Scientist: The target is a DUF503 domain-containing protein from Candidatus Hakubella thermalkaliphila.

Target sequence: MVAVVADVEILLPYSKSLKDKRMIIKSLIDRIGNKGCASISEVDYKDVLQRSRLGIACVSPDSSSANQSIQRIKNKILSKDDVVLLKFEVNFFSL

Starting nanobody, numbered sequentially along the chain: EVQLVESGGGVVQPGGSLRLSCVASRIIVSDSQMAWYRQTPGNQRDWLATILPTGKKFYADSVKGRFTVSRDNAKNTVYLQMNSLRPEDTALYYCRDLINSYWGQGTLVTVSS

Co-folded model of the target and the binder:
């Protein structure tokens, strides 16, 4: 059993208010999906209009499955046209 | 194995200009999200500029209007043109491929009179 944690920093170049930011982050979380394998929380820059830091955590049967899951999430972030990925650092934990 | 080699750093006076280069191997820079960062001792690497596969460009507020990211696809190279340099721009500068998460060794820029 492997847990993976991603430290993610993003730019929101078109966000003009905290309301805009909340909507963009909600849309991003929805794009990452509801398959029940990821926990996502904003962990920094909550009061900054065009920046956000997200913590993402998943649990998987093995390291290969953990890596596939986190790379799918990374690719979904990279495909979102109103979000720019600045940081995506992963750590793996064997349990 | 992906390698990123930064060059073009040096010593320059305030108000001066430098162009940094990042030569990539085993990736195609035009197919990746390429970015520039800098680091001062004891601090995290700060994001400066990004160029997307589409050619769209983004900048940190601290460098907007002074720095320009670009690429030459024939040379598989990404550039950072730095104008109107200030002493606070003194740092070790890195390029990065966000898709494959590789870093180079960095190139030192010193802005001092």
């Amino acid at each position: 059993m492997v847990a993976v944690v991603a430290d993610v920093e993003i730019l929101l170049p078109y966000s003009k208010s905290l309301k805009d930011k909340r909507m963009i982050i909600k849309s991003l979380i929805d794009r990452i999906g509801n398959k029940g394998c990821a926990s996502i929380s904003e962990v920094d820059y909550k009061d900054v209009l065009q920046r956000s830091r997200l913590g993402i955590a998943c649990v998987s049967p093995d390291s290969s499955s953990a890596n596939q899951s986190i790379q799918r999430i990374k690719n979904k972030i990279l495909s979102k046209d109103d979000v720019v990925l600045l940081k995506f650092e992963v750590n793996f934990f064997s349990l | 194995e992906v390698q990123l080699v930064e060059s073009g750093g040096g010593v320059v006076q305030p108000g001066g200009s430098l162009r940094l280069s990042c030569v990539a191997s085993r990736i195609i820079v035009s197919d990746s999200q390429m970015a520039w960062y800098r680091q001062t001792p004891g601090n995290q690497r700060d994001w400066l500029a990004t160029i997307l596969p589409t050619g769209k460009k983004f900048y940190a507020d601290s460098v907007k209007g002074r720095f320009t990211v670009s690429r030459d696809n024939a040379k598989n190279t990404v550039y950072l043109q730095m104008n109107s340099l200030r002493p606070e721009d003194t740092a070790l500068y890195y390029c990065r491929d966000l898709i494959n998460s590789y870093w180079g060794q960095g190139t030192l820029v010193t802005v001092s009179s």

Colleague: The structures and binding effects here are all model predictions, so experiments might show something different.

Scientist: The first mutant changes leucine 98 and serine 101, both in the binder's CDR3, to tyrosine. Leu98's backbone and Ser101 each hydrogen-bond to Lys74 on a target helix. Does the pair improve binding, or is it a liability?

Colleague: It's a predicted liability, so the starting design remains our template. The mutant has no reliable docked position, and I can't separate the effects of the two tyrosines.

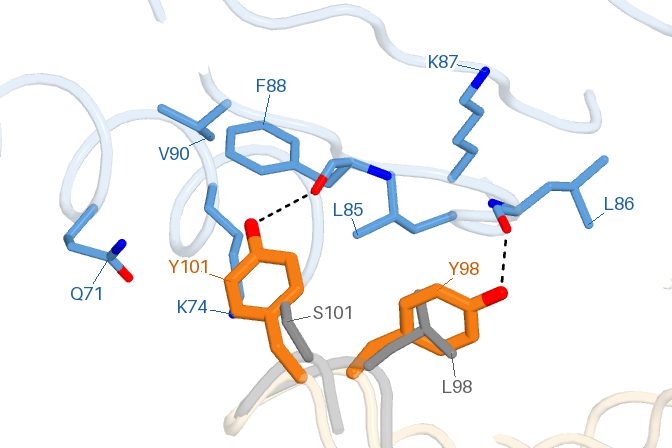
Leucine 98 and serine 101 to tyrosine, with old side chains in gray, new ones in orange, and target residues including Lys74 and Phe88 in blue. Only one of the repeated predictions is pictured each time, with dashes for its possible hydrogen bonds; some don't hold up in repeat predictions, and the text doesn't count them.

Scientist: Take serine 101 to glutamine alone, at that same hydrogen bond to target Lys74. Does it undermine what the template already does well?

Colleague: Yes, it badly undermines predicted binding. Glutamine can form hydrogen bonds too, but no convincing complex emerges, so there are no contacts to explain the loss.

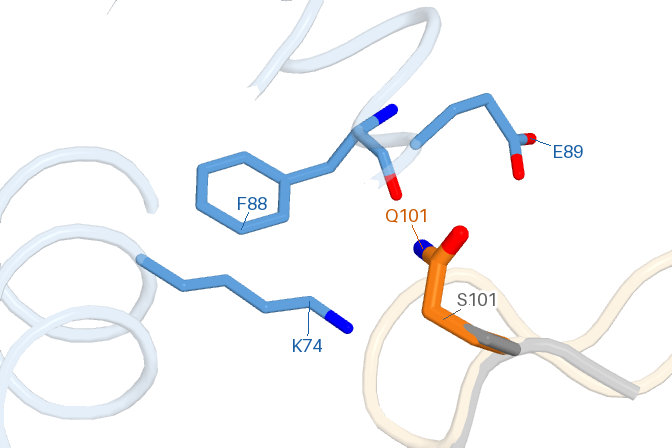
Serine 101 to glutamine, laid onto the earlier design's pose near target Lys74, Phe88 and Glu89.

Scientist: In CDR2, Lys56 hydrogen-bonds to Tyr14 in a target loop. Does lysine 56 to leucine weaken the interaction?

Colleague: No, the modelled interaction tightens, and this becomes the template. Leu56 only grazes Tyr14, so the contacts don't explain the gain. The hydrogen bond seems dispensable, perhaps because an exposed lysine is about as well served by water.

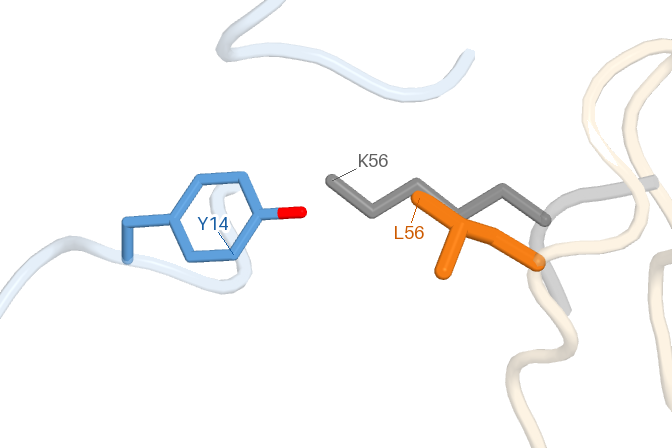
Lysine 56 to leucine beside target Tyr14.

Scientist: Also in CDR2, Leu52 just brushes target Val84. How does leucine 52 to lysine change affinity?

Colleague: The prediction is that it rises, so Lys52 joins Leu56 in the template. It packs against Val84 and hydrogen-bonds to the backbone of target Lys80 and Val83. Lysine probably fits because its hydrocarbon stem can lie along the valine while its amino group reaches the loop's carbonyl oxygens. The binder's Gln33 and Thr50 also gain packing on target Leu78 and Val84, respectively, while its Phe58 loses touch with target Leu11.

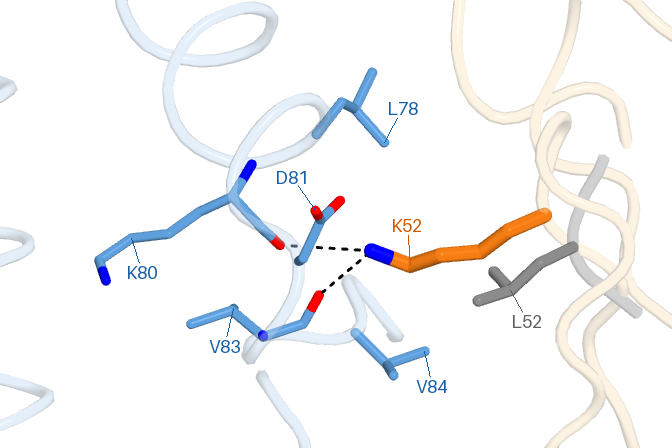
Leucine 52 to lysine among target Leu78, Lys80, Val83 and Val84.

Scientist: Next come glutamine 33 to arginine, in CDR1, and serine 101 to arginine. Gln33 rests on target Leu78 and hydrogen-bonds to the backbone of Leu85, while Ser101 bonds to target Lys74. Verdict?

Colleague: Strongly detrimental in the prediction, with no dependable binding geometry. Extra positive charge may be unwelcome near the target's lysines, but either arginine could be responsible.

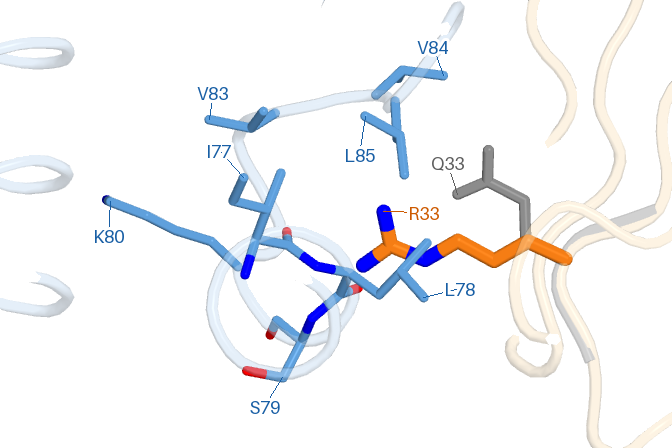
Glutamine 33 to arginine, laid onto the earlier design's pose near target Leu78, Val84 and Leu85.

Scientist: The template's Leu98 packs against target Leu85, besides making its backbone bond to Lys74. Could leucine 98 to glycine give a tighter hold?

Colleague: No, a much looser hold is expected. The backbone bond survives, but the packing on Leu85 goes, and the binder's Lys52 comes off target Val84. That suggests the side chain at 98 matters in its own right. Glycine may also make CDR3 too flexible.

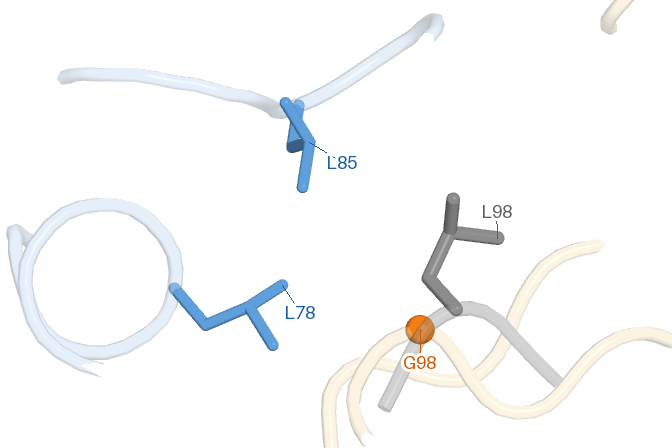
Leucine 98 to glycine next to target Leu78 and Leu85.

Scientist: Back to Ser101 and its hydrogen bond with target Lys74. Does serine 101 to aspartate improve binding, or is it a liability?

Colleague: Neither; it's computed to be about neutral, and we keep serine. Asp101 forms a salt bridge with Lys74, but the binder's Ile99 loses its backbone bond to that lysine. The gain and loss may cancel.

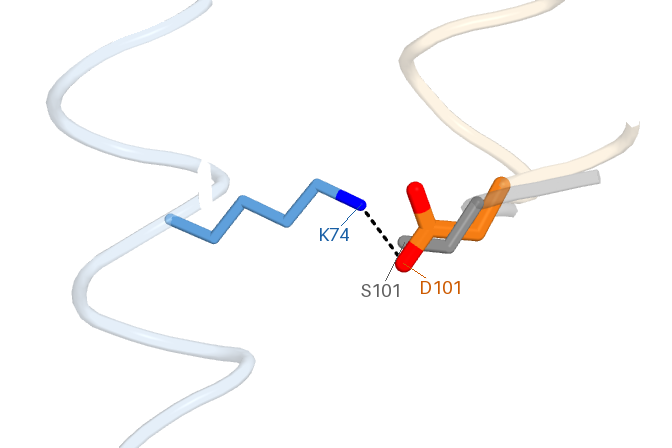
Serine 101 to aspartate beside target Lys74.

Scientist: Does leucine 98 to tryptophan undermine what the template does well, given Leu98's packing on target Leu85 and backbone bond to Lys74?

Colleague: No, it's predicted to build on it, and Trp98 enters the template. The backbone bond remains, and the ring spreads across the target's helical Leu78 and strand residues Leu85, Leu86, Lys87 and Phe88. Covering that largely hydrophobic surface probably accounts for the gain. Elsewhere, the binder's Lys52 adds a bond to the target's Leu78 backbone and its Phe58 meets target Tyr14, though its Ile99 stops packing on Leu78.

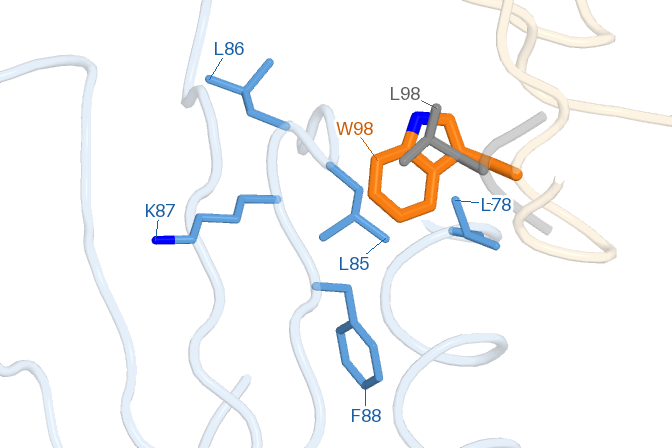
Leucine 98 to tryptophan with target Leu78, Leu85, Leu86, Lys87 and Phe88.

Scientist: Thr50, in CDR2, sits against target Val84. Does threonine 50 to alanine weaken the interaction?

Colleague: No, the modelled interaction is essentially unaffected, and threonine stays. Ala50 hardly reaches Val84, so that packing seems to contribute little.

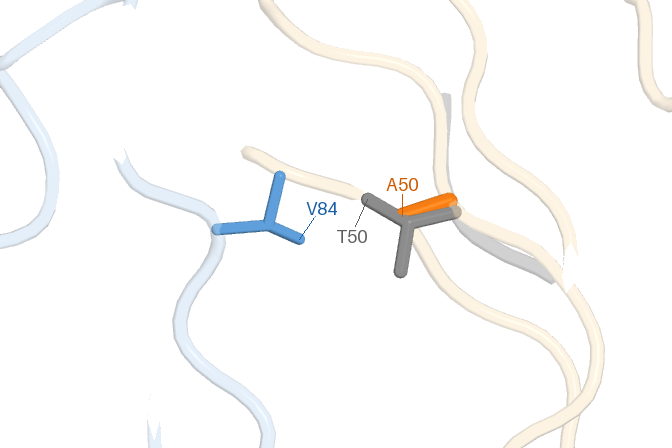
Threonine 50 to alanine beside target Val84.

Scientist: And how does threonine 50 to asparagine, at that same Val84 contact, change affinity?

Colleague: It probably lowers it a great deal, going by the prediction. Asn50 still packs against Val84, so the contacts alone don't say why. Since alanine is tolerated, I suspect the cost comes from holding a polar amide against a nonpolar surface without a hydrogen-bond partner.

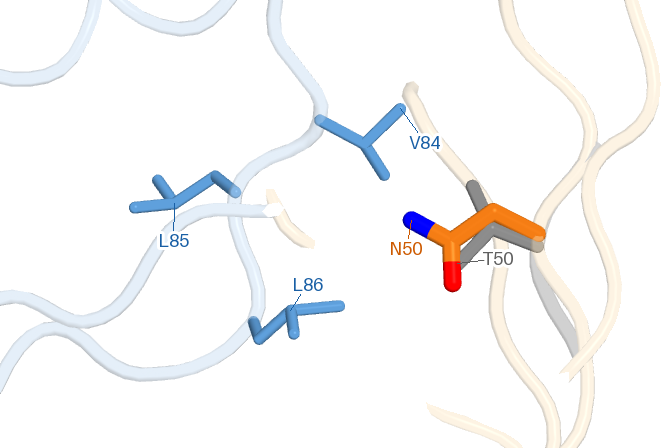
Threonine 50 to asparagine near target Val84, Leu85 and Leu86.

Scientist: Now serine 101 to arginine by itself, replacing the hydrogen-bond partner of target Lys74. Verdict?

Colleague: Detrimental to predicted binding. Arg101 finds no lasting contact with the target, and the binder's Ile99 loses its backbone bond to Lys74. Aspartate loses that bond too but compensates with a salt bridge, whereas arginine is likely repelled by the lysine.

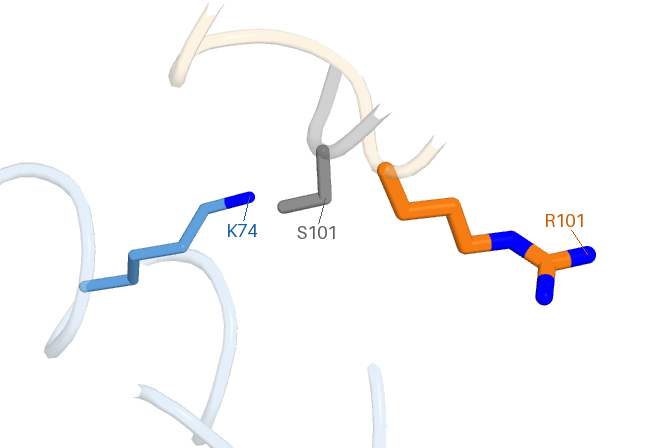
Serine 101 to arginine near target Lys74.

Scientist: Trp98 covers target Leu78 and Leu85 through Phe88, with its backbone bonded to Lys74. Could tryptophan 98 to aspartate give a tighter hold?

Colleague: No, the computed hold is far looser. Asp98 keeps only the backbone bond, and the binder's Lys52 loses its packing on target Val84. The binder's Leu56 and Ile99 pick up target Asp81 and Leu78, respectively, but that apparently can't replace the ring. A small, charged group is a poor cover for hydrophobic residues.

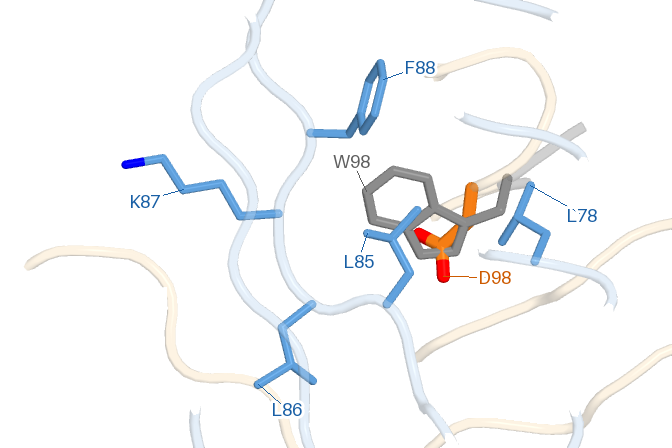
Tryptophan 98 to aspartate facing target Leu78 and Leu85 through Phe88.

Scientist: Glutamate is longer, and target Lys87 is among the residues Trp98 touches. Does tryptophan 98 to glutamate improve binding, or is it a liability?

Colleague: It's predicted to be a severe liability, and the binder has no trustworthy placement. As with aspartate, the likely problem is trading a broad ring for a charge on a mostly nonpolar patch.

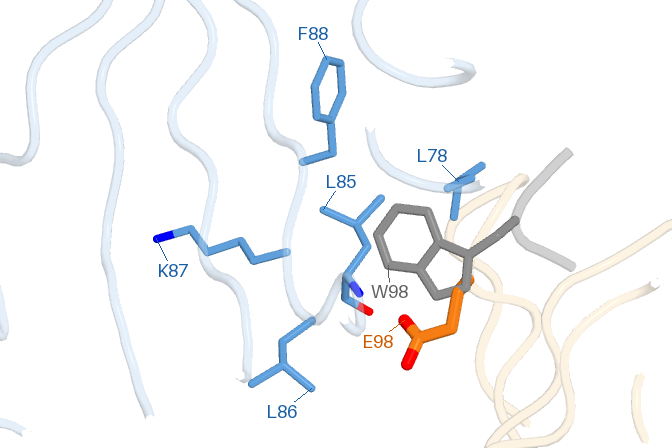
Tryptophan 98 to glutamate facing target Leu78 and Leu85 through Phe88.

Scientist: Next door in CDR3, Ile99 makes a backbone hydrogen bond to target Lys74. Does isoleucine 99 to phenylalanine undermine what the template does well?

Colleague: No, it keeps pace in the prediction, and the template is unchanged. Phe99 packs on target Leu78 but gives up the Lys74 bond, which looks like an even exchange.

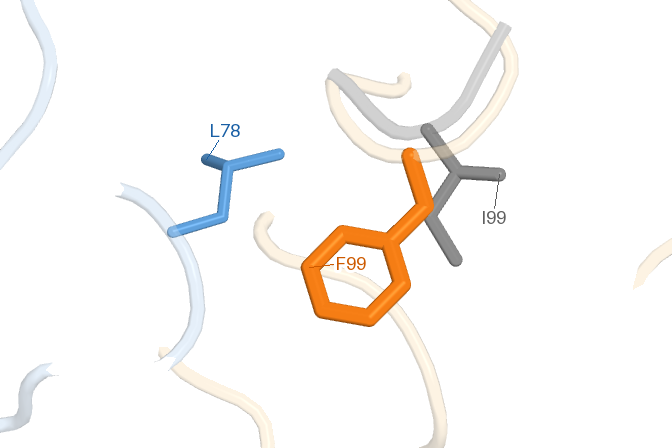
Isoleucine 99 to phenylalanine beside target Leu78.

Scientist: Consider glutamine 33 to glutamate with tryptophan 98 to glutamate. Gln33 touches target Leu78 and bonds to the Leu85 backbone, while Trp98 spans the helix and strand. Does this pair weaken the interaction?

Colleague: Yes, it sharply weakens the modelled interaction. Glu33 retains glutamine's contacts and the binder's Ile99 regains target Leu78, but Glu98 has only its backbone bond to Lys74. Glutamate at 98 is already very costly alone, so it could explain the result, which tells us little about Glu33.

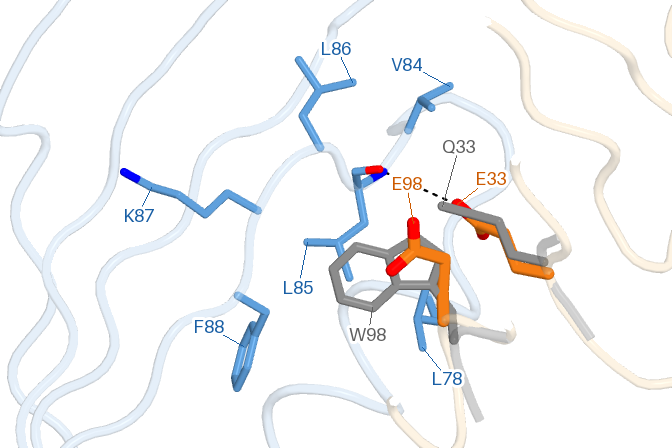
Glutamine 33 and tryptophan 98 to glutamate near target Leu78 and Val84 through Phe88.

Scientist: How does isoleucine 99 to glutamine, together with serine 101 to tryptophan, change affinity? Both old residues hydrogen-bond to target Lys74, Ile99 through its backbone.

Colleague: Predicted affinity rises, and both mutations are kept. Gln99 preserves the backbone bond and adds packing on target Leu78. Trp101 hydrogen-bonds to target Gln71 and packs against Gln71, Lys74 and Phe88. Tryptophan plausibly suits this spot because it offers both a broad face and a hydrogen-bond donor, though neither mutation appears alone, so the credit belongs to the pair.

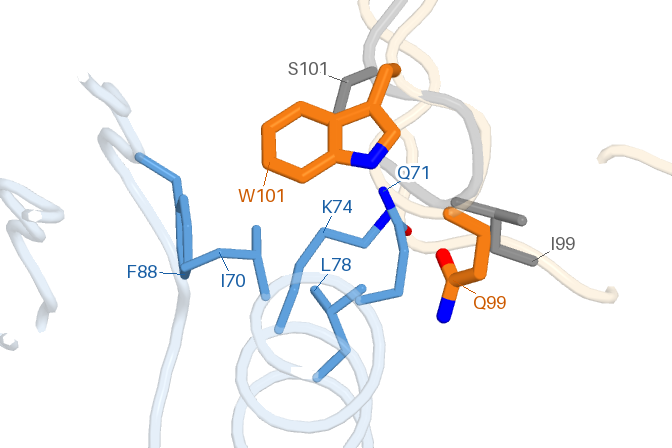
Isoleucine 99 to glutamine and serine 101 to tryptophan with target Gln71, Lys74, Leu78 and Phe88.

Scientist: Which design comes out best overall?

Colleague: That last mutant, which carries Lys52, Leu56, Trp98, Gln99 and Trp101. Its predicted binding is far better than the starting design's, and its interface is modelled with confidence.

Final sequence: EVQLVESGGGVVQPGGSLRLSCVASRIIVSDSQMAWYRQTPGNQRDWLATIKPTGLKFYADSVKGRFTVSRDNAKNTVYLQMNSLRPEDTALYYCRDWQNWYWGQGTLVTVSS

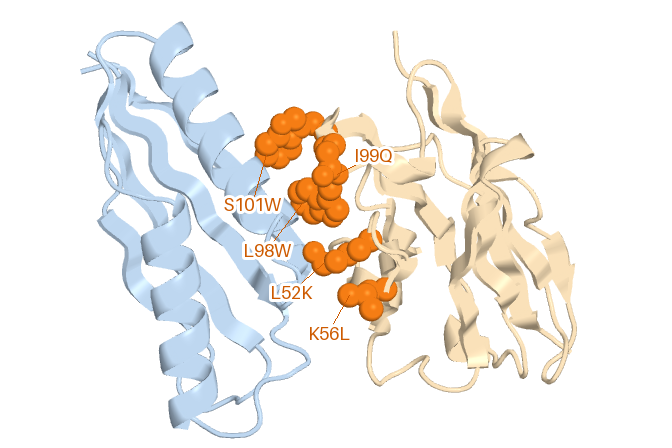
The final complex, with the target pale blue, the binder pale orange, and side chains that differ from the start as orange spheres.

Scientist: So what does this target want from a binder?

Colleague: The predictions favor covering the surface between its Gln71 to Leu78 helix and its Val84 to Phe88 strand. The clearest preference is for tryptophan at binder position 98. Glutamine at 99 and tryptophan at 101, taken together, extend that coverage along the helix. At 52 they favor lysine, which can reach the target's loop backbone, and at 56 leucine over lysine.

The binder's Gln33 and framework Tyr37 hydrogen-bond to the strand's backbone, its Trp47 packs on target Leu11 and Leu86, and its Phe58 on target Pro13, Tyr14 and Val84. These positions aren't varied singly, so their preferences remain open. Position 50 accepts threonine or alanine.

The predictions argue against glycine or acidic residues at 98, asparagine at 50, and glutamine or arginine at 101. Both the tyrosine pair at 98 and 101 and the arginine pair at 33 and 101 also fare poorly. A new contact that costs the backbone bond between binder position 99 and target Lys74, as with Asp101 or Phe99, is predicted only to break even.